Substitutions in an antibody Fv directed at a TonB family protein

The target was an energy transducer TonB family protein from Cystobacterineae, possibly a single domain of it.

Target sequence: MWIPTLVLCVLSATAEVPVTPPVPLEAPPPVLPAHVPPPEIPATVLLRVTIDTAGEVSHVEVRQTAGVHFDRAAMAAAVKWRFQPARRGDVPIEVRVDVPVTFVPPVHGHHLETVEASGHGP

Starting Fv, numbered sequentially along its heavy (H:) and light (L:) chains: VH: QVQLKESGPGILQPSQTLSLTCSFSGFSLAKNKVGASWIRQPSGKGLEWLAHIYFKDKKFYNPSLKSRLKISKDTSNNQVFLKITSVDTADTATYYCVQGLEDYWGQGTSVTVSS VL: DIVLTQSPGSLAVSLGQRATISCRASESFGDDDNIPLHWYQQKPGQPPKLLIYRVSDPDSGIPDRFSGSGSRTDFTLTINPVEADDVATYYCQQNDGTSQTFGAGTKLEIK

A model of the two together, with the target as the first chain:
């Protein structure tokens, strides 16, 4: 009886405090420079974004490149993003999240008029 | 138009501290959340990375020089700094700053450590 | 620390011919699909200029005659055809965001 009760207490004592993910507050989309040709097929940059305890982006690295222009545009946008920080319980924590940023081809012909980003990670 | 301009003492004596400033124009470090690197090149020789500072003040140094290097920034004045203590003639080089996102380089500043 | 060994230290190439510059790393770095190995061109009296981003992606405005290739520890910059404007020193660079290493450089001359 003591051992089963101790297992239940150990499970309660070892229950991990839930981690809540960061919540985007402001995420302006990436902007390609005017001289950069639009992609012919969707181009995805995979960023690893470090979000600090204040919900600010402290570091951005490229995990999967889509080429220099898309990578630079994605990183330049990501450093300006803001979040509610991730939390363990009530305590803000620093996290790293992988964020895909996708640039899509133009809808009305052969020129990209609008850049679309899927910049918010899970 | 983005421009980086390095400035320094030109000439100094061995054992002194070299202080370098990189000034940005046409680009705001604070607005864009961008840091910078320092890289040097002795005359007729190759490139040597010295240090990098990220906008959130995370700093990295060339391990062989780390004990003598201090990088810092003043984003309100759009400047990045490097100090090198205890200089000797091996520190004679052109010093470049490099913008941390789009690979803009300054024109460099020449530094001579005379014996 | 990653050491980058460039070869040759210098080469002379006739106009219109192919130039090949090698950069060998002391160990592999980055991910197989995402290697932070870059190529720079430096003309006399000028700062270096980015040519090739992450092994094979030319920077904006770089002519098609510049190309990069390689994997693991062996990387190559190819200039084909060589033109008079290509007289410069070429550097490979590793930049993983926490440190940067340059090769010693390769001087290209027209013979």

Nothing here was measured, and every structure and effect on binding is a prediction.

1. The first variant carried H:E102Y, and the predicted result was a large gain in binding. In CDR-H3, H:E102 had used its backbone to hydrogen-bond with R72 on a target helix (target residues carry no prefix). The tyrosine packed against R72 instead, and a hydrogen bond appeared between L:S60 and H69. An aromatic ring can lie along an arginine side chain, which probably served better here than a negative charge that had formed no salt bridge. This variant became the current lead.

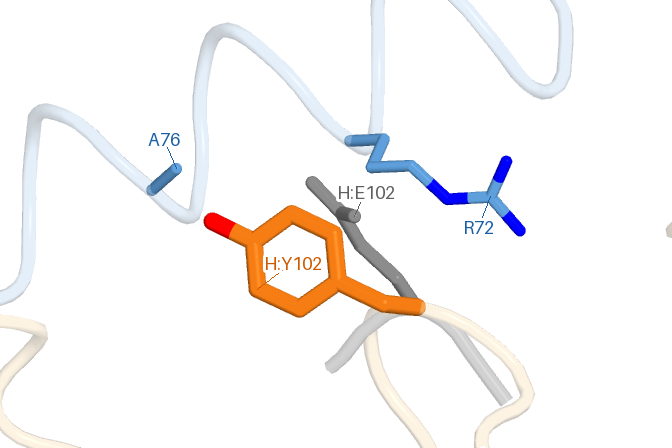
H:E102Y is shown near R72 and A76, with the old side chain in gray, the new one in orange and target residues in blue. Throughout, dashed lines are the polar contacts of just the one model drawn; the text goes by what most predictions agree on, which may be fewer bonds.

2. The computed effect of L:D59G on binding was strongly unfavorable. The aspartate, in CDR-L2, had formed a salt bridge with R72, whereas glycine only grazed V68. The bond from L:S60 to H69 also disappeared. R72 thus seemed to need its acidic partner, although the flexibility of glycine may also have unsettled the loop. The substitution was dropped.

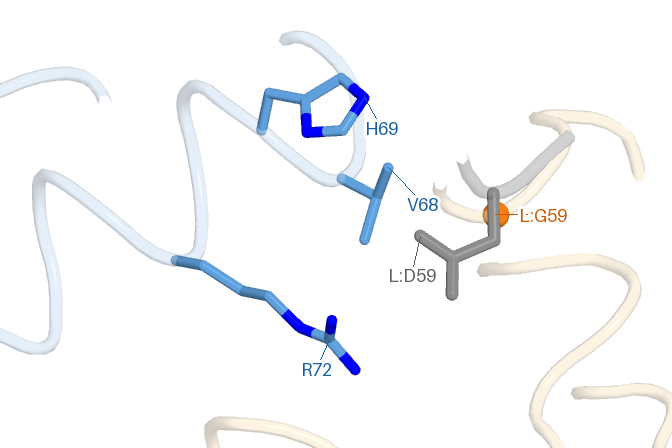
L:D59G is shown with target residues V68, H69 and R72.

3. When H:N32Q was applied, the modelled association with the target weakened. The CDR-H1 asparagine had only brushed V79 and K80, and the longer glutamine reached K80 with a hydrogen bond. However, the bond between L:S60 and H69 was lost. A bond to a flexible lysine often gains little over contact with water, and this one apparently did not repay the disturbance elsewhere. H:N32 was retained.

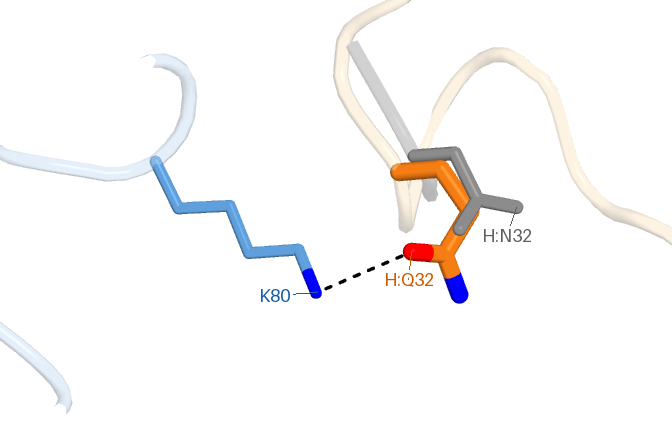
H:N32Q is shown beside target residue K80.

4. For the L:D57R variant, predicted affinity declined sharply. In CDR-L2, L:D57 had packed against G67 and hydrogen-bonded to the backbone of V68, where a loop enters a helix. The variant could not be placed reliably on the target, so its contacts were unknown. A short carboxylate suits the exposed backbone amides at the start of a helix, and a long, positive side chain was probably a poor replacement. The current lead stood.

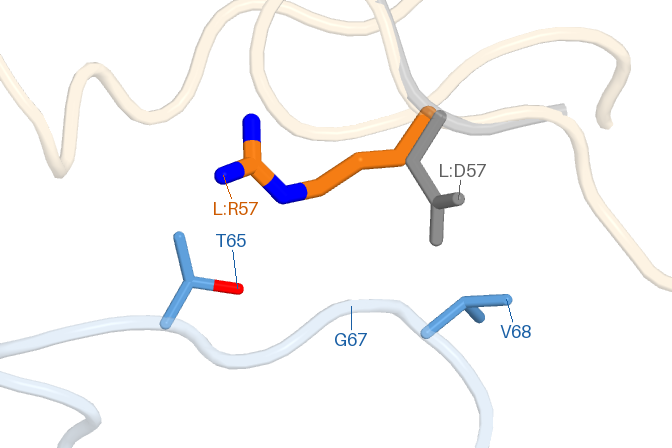
L:D57R is laid onto the earlier design's pose, near T65, G67 and V68.

5. Once L:N34S was in the sequence, expected affinity was higher. The CDR-L1 asparagine had hydrogen-bonded to the backbone of V62 and R63 and packed against R63. Serine rested on Q64 and T65, farther along the same strand. L:D31 gained packing against R63, while a salt bridge between L:R54 and D71 was lost. The smaller side chain may have let the loop settle more comfortably along the strand, outweighing the lost polar contacts. This variant became the current lead.

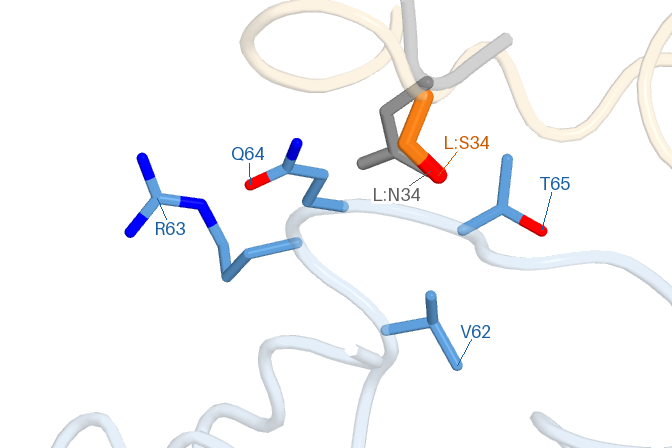
L:N34S is shown along the target strand from V62 to T65.

6. H:Y54W was predicted to bind neither appreciably more tightly nor more loosely than the current lead. The CDR-H2 tyrosine had packed against H59, and tryptophan extended that contact to V60. The salt bridge between L:R54 and D71 also returned. The strand evidently had room for a larger ring, but the added contacts brought no clear benefit, and the current lead was unchanged.

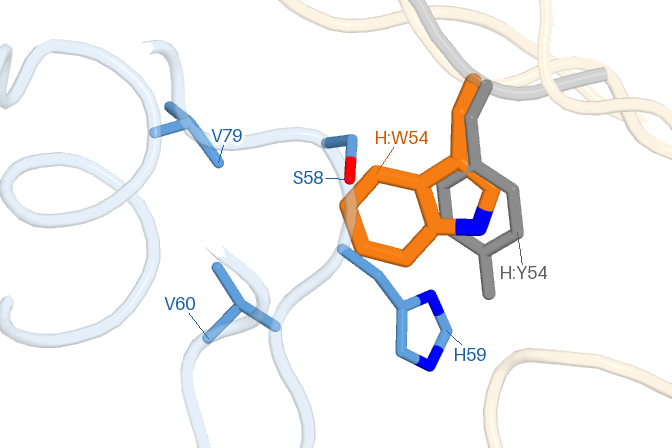
H:Y54W is shown with target residues S58, H59, V60 and V79.

7. With L:D57Q, the prediction was reduced binding. Glutamine preserved the packing against G67 and the hydrogen bond to the V68 backbone, and added bonds to T65 and the G67 backbone. These richer contacts did not explain the decline. Since arginine and glutamine were both longer than aspartate and lacked its negative charge, the site probably favored a short acid. L:D57 was kept.

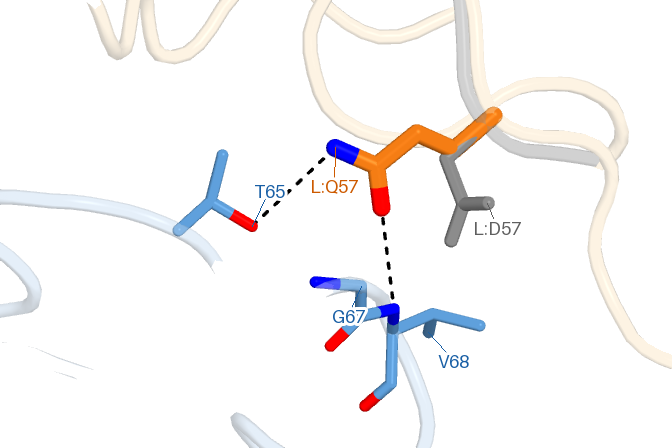
L:D57Q is shown with target residues T65, G67 and V68.

8. The effect of H:K58W on binding was computed to be highly unfavorable. This CDR-H2 lysine had made no consistent contact with the target, yet its replacement left the Fv without a dependable binding orientation. Lost contacts could not account for this. The bulky ring may have crowded the interface or altered the loop, or the positive charge may have mattered. The variant was set aside.

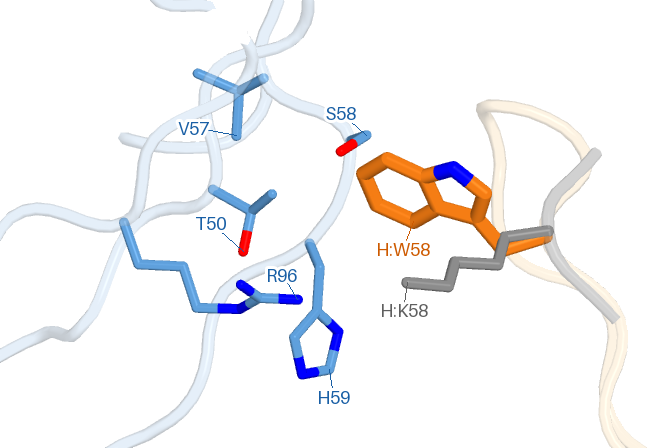
H:K58W is laid onto the earlier design's pose, near T50, V57, S58, H59 and R96.

9. When L:D31F was introduced, predicted binding persisted essentially unchanged. The CDR-L1 aspartate had packed against R63 and formed a salt bridge with it, but also lay near the like-charged E61. Phenylalanine packed across E61, V62 and R63. In addition, L:D33 made a backbone-to-backbone hydrogen bond with T65, and L:S34 packed against V62 and bonded to its backbone. These gains and the relief of repulsion may have roughly offset the lost salt bridge. The substitution was not carried forward.

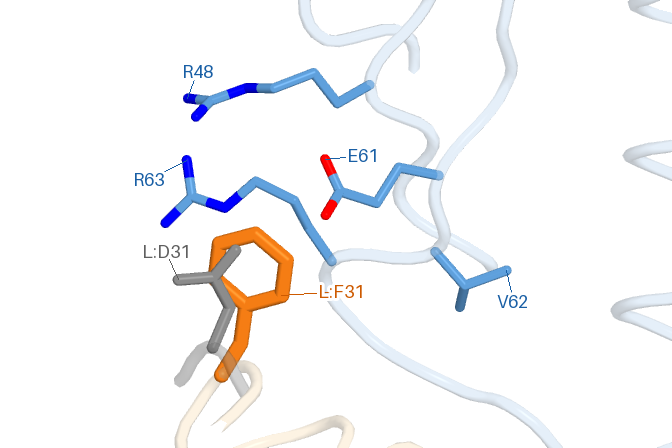
L:D31F is shown with target residues R48, E61, V62 and R63.

10. For the L:P58F variant, modelled affinity held steady. Proline and phenylalanine alike made only glancing contact with V68, although the salt bridge between L:R54 and D71 reappeared. This CDR-L2 position seemed to offer a larger side chain little to pack against, despite lying between two sensitive aspartates. The current lead remained in place.

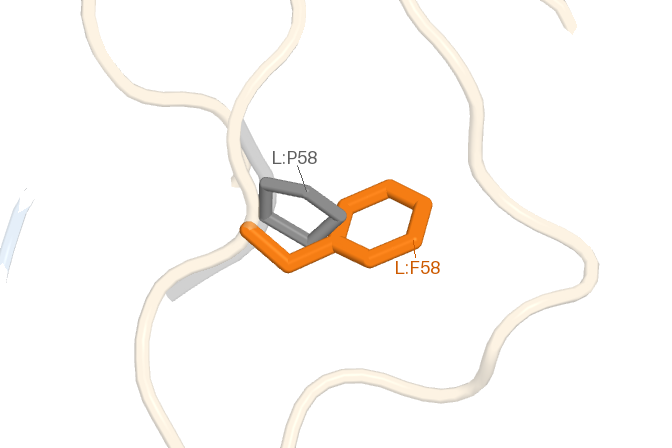
L:P58F is shown alone, with no target residue close enough to be drawn.

11. Once H:Y54W, H:K56R and H:F60H were all present in CDR-H2, expected affinity was higher. Tryptophan again covered H59 and V60. The arginine at H:56 kept the lysine's packing against E56 and S58, but formed its salt bridge with D52 rather than E56, which now paired with H:K33. H:H60 lightly touched H59, where phenylalanine had made no lasting contact. Engaging both acidic loop residues offered a plausible explanation. H:Y54W had been neutral alone and the other substitutions were not tested separately, so the gain could be assigned only to the set. All three entered the current lead.

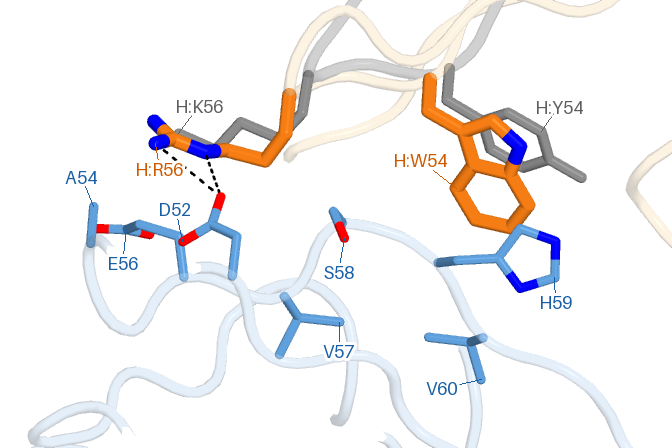
H:K56R and H:Y54W are shown with target residues D52, A54 and E56 through V60.

12. L:D31K was predicted to leave the Fv about as tight a binder as the current lead. Lysine still packed against R63, but the salt bridge gave way to a close approach of like charges. The repulsion with E61 was removed, and L:S34 gained a hydrogen bond to the R63 backbone. With E61 and R63 side by side, either charge probably met a mixed environment, consistent with the similar results for aspartate, phenylalanine and lysine. L:D31 was retained.

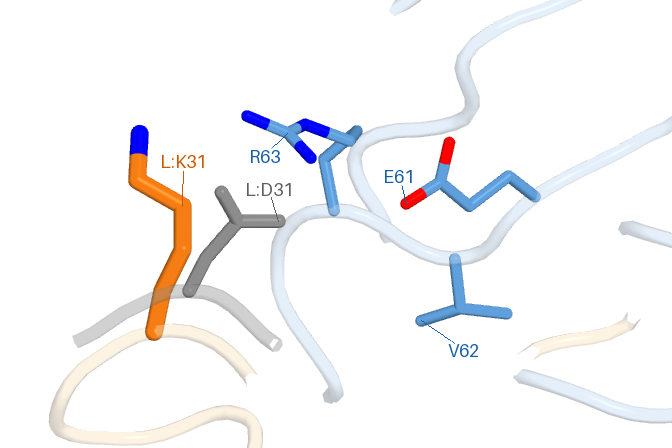
L:D31K is shown with target residues E61, V62 and R63.

13. The next variant combined L:D31S, L:Y53F and L:D59N, and the predicted result was a large loss of binding. No trustworthy arrangement of the complex emerged. The substitutions removed the charge that paired L:D31 with R63, the charge that paired L:D59 with R72, and the hydroxyl of L:Y53. That framework tyrosine had hydrogen-bonded to D71 while packing against G67, V68 and D71. Earlier variants made L:D59N a likelier cause than L:D31S, but L:Y53F could also have contributed, and none was isolated. The set was discarded.

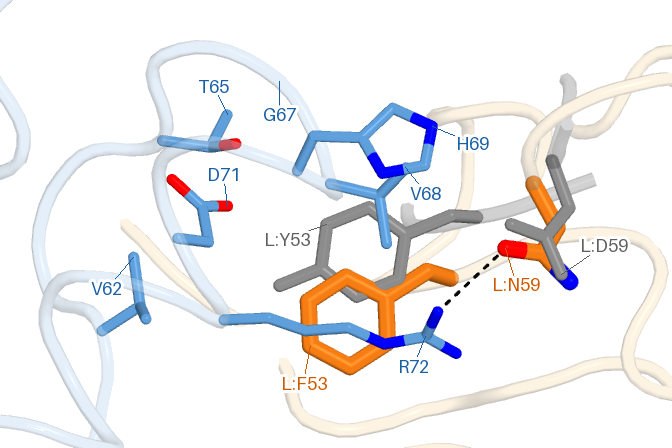
L:Y53F and L:D59N are shown with target residues V62, T65, G67, V68, H69, D71 and R72.

14. The computed effect of L:R54S on binding was severely unfavorable. In the current lead, this CDR-L2 arginine packed against V62 and T65 and formed a salt bridge with D71. Serine scarcely reached V62, and the Fv shifted on the target. H:K33 lost its contacts with E56 and V79, and H:W54 lost V60. Because the salt bridge had come and gone in earlier variants without much harm, the long side chain's packing probably helped to hold both chains in position. L:R54 was kept.

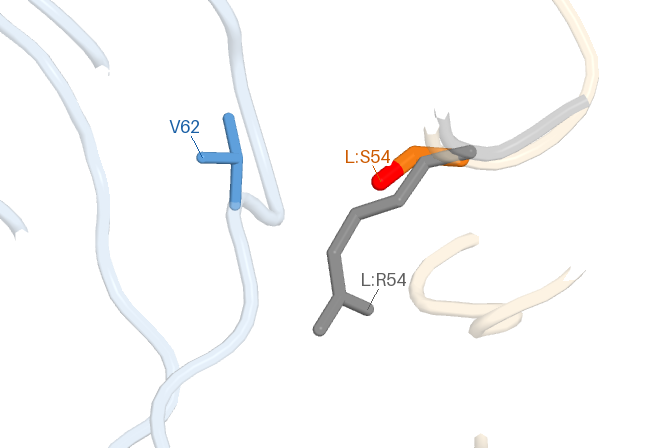
L:R54S is shown near V62, with the old binder laid onto the new pose.

The best design was therefore variant 11, carrying H:Y54W, H:K56R, H:F60H, H:E102Y and L:N34S. It was predicted to bind far better than the starting Fv, and its interface was modelled with confidence.

Final sequence: VH: QVQLKESGPGILQPSQTLSLTCSFSGFSLAKNKVGASWIRQPSGKGLEWLAHIWFRDKKHYNPSLKSRLKISKDTSNNQVFLKITSVDTADTATYYCVQGLYDYWGQGTSVTVSS VL: DIVLTQSPGSLAVSLGQRATISCRASESFGDDDSIPLHWYQQKPGQPPKLLIYRVSDPDSGIPDRFSGSGSRTDFTLTINPVEADDVATYYCQQNDGTSQTFGAGTKLEIK

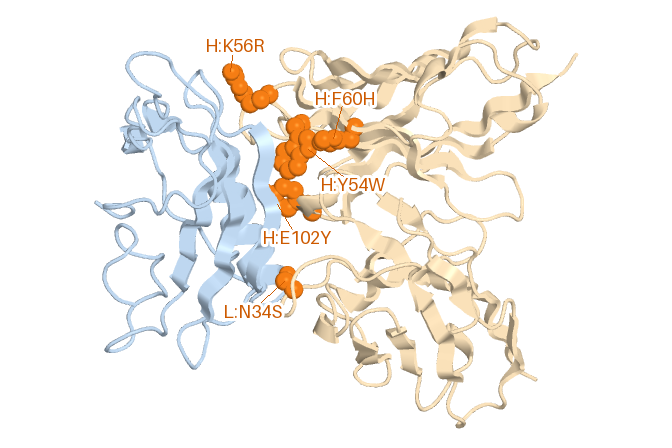
The final complex is shown with the target in pale blue, the binder in pale orange and the side chains that differ from the start as orange spheres.

The predictions favored a binder that surrounded R72, with tyrosine at H:102 and aspartate at L:59, while H:L101 packed against R72, M75 and A76. Near the start of that helix, they favored a short acid at L:57 and a long arginine at L:54 spanning V62, T65 and D71, alongside L:Y53. A small serine suited L:34. On the heavy-chain side, the preferred design placed an aromatic ring at H:54 over H59 and V60, and positive side chains at H:56 and H:33 opposite D52 and E56. L:31 and L:58 tolerated the single substitutions tried. The changes to avoid were removing the acids at L:57 and L:59, shortening L:R54, lengthening H:N32 and placing a bulky ring at H:58. Extra hydrogen bonds or packing did not by themselves ensure better predicted binding.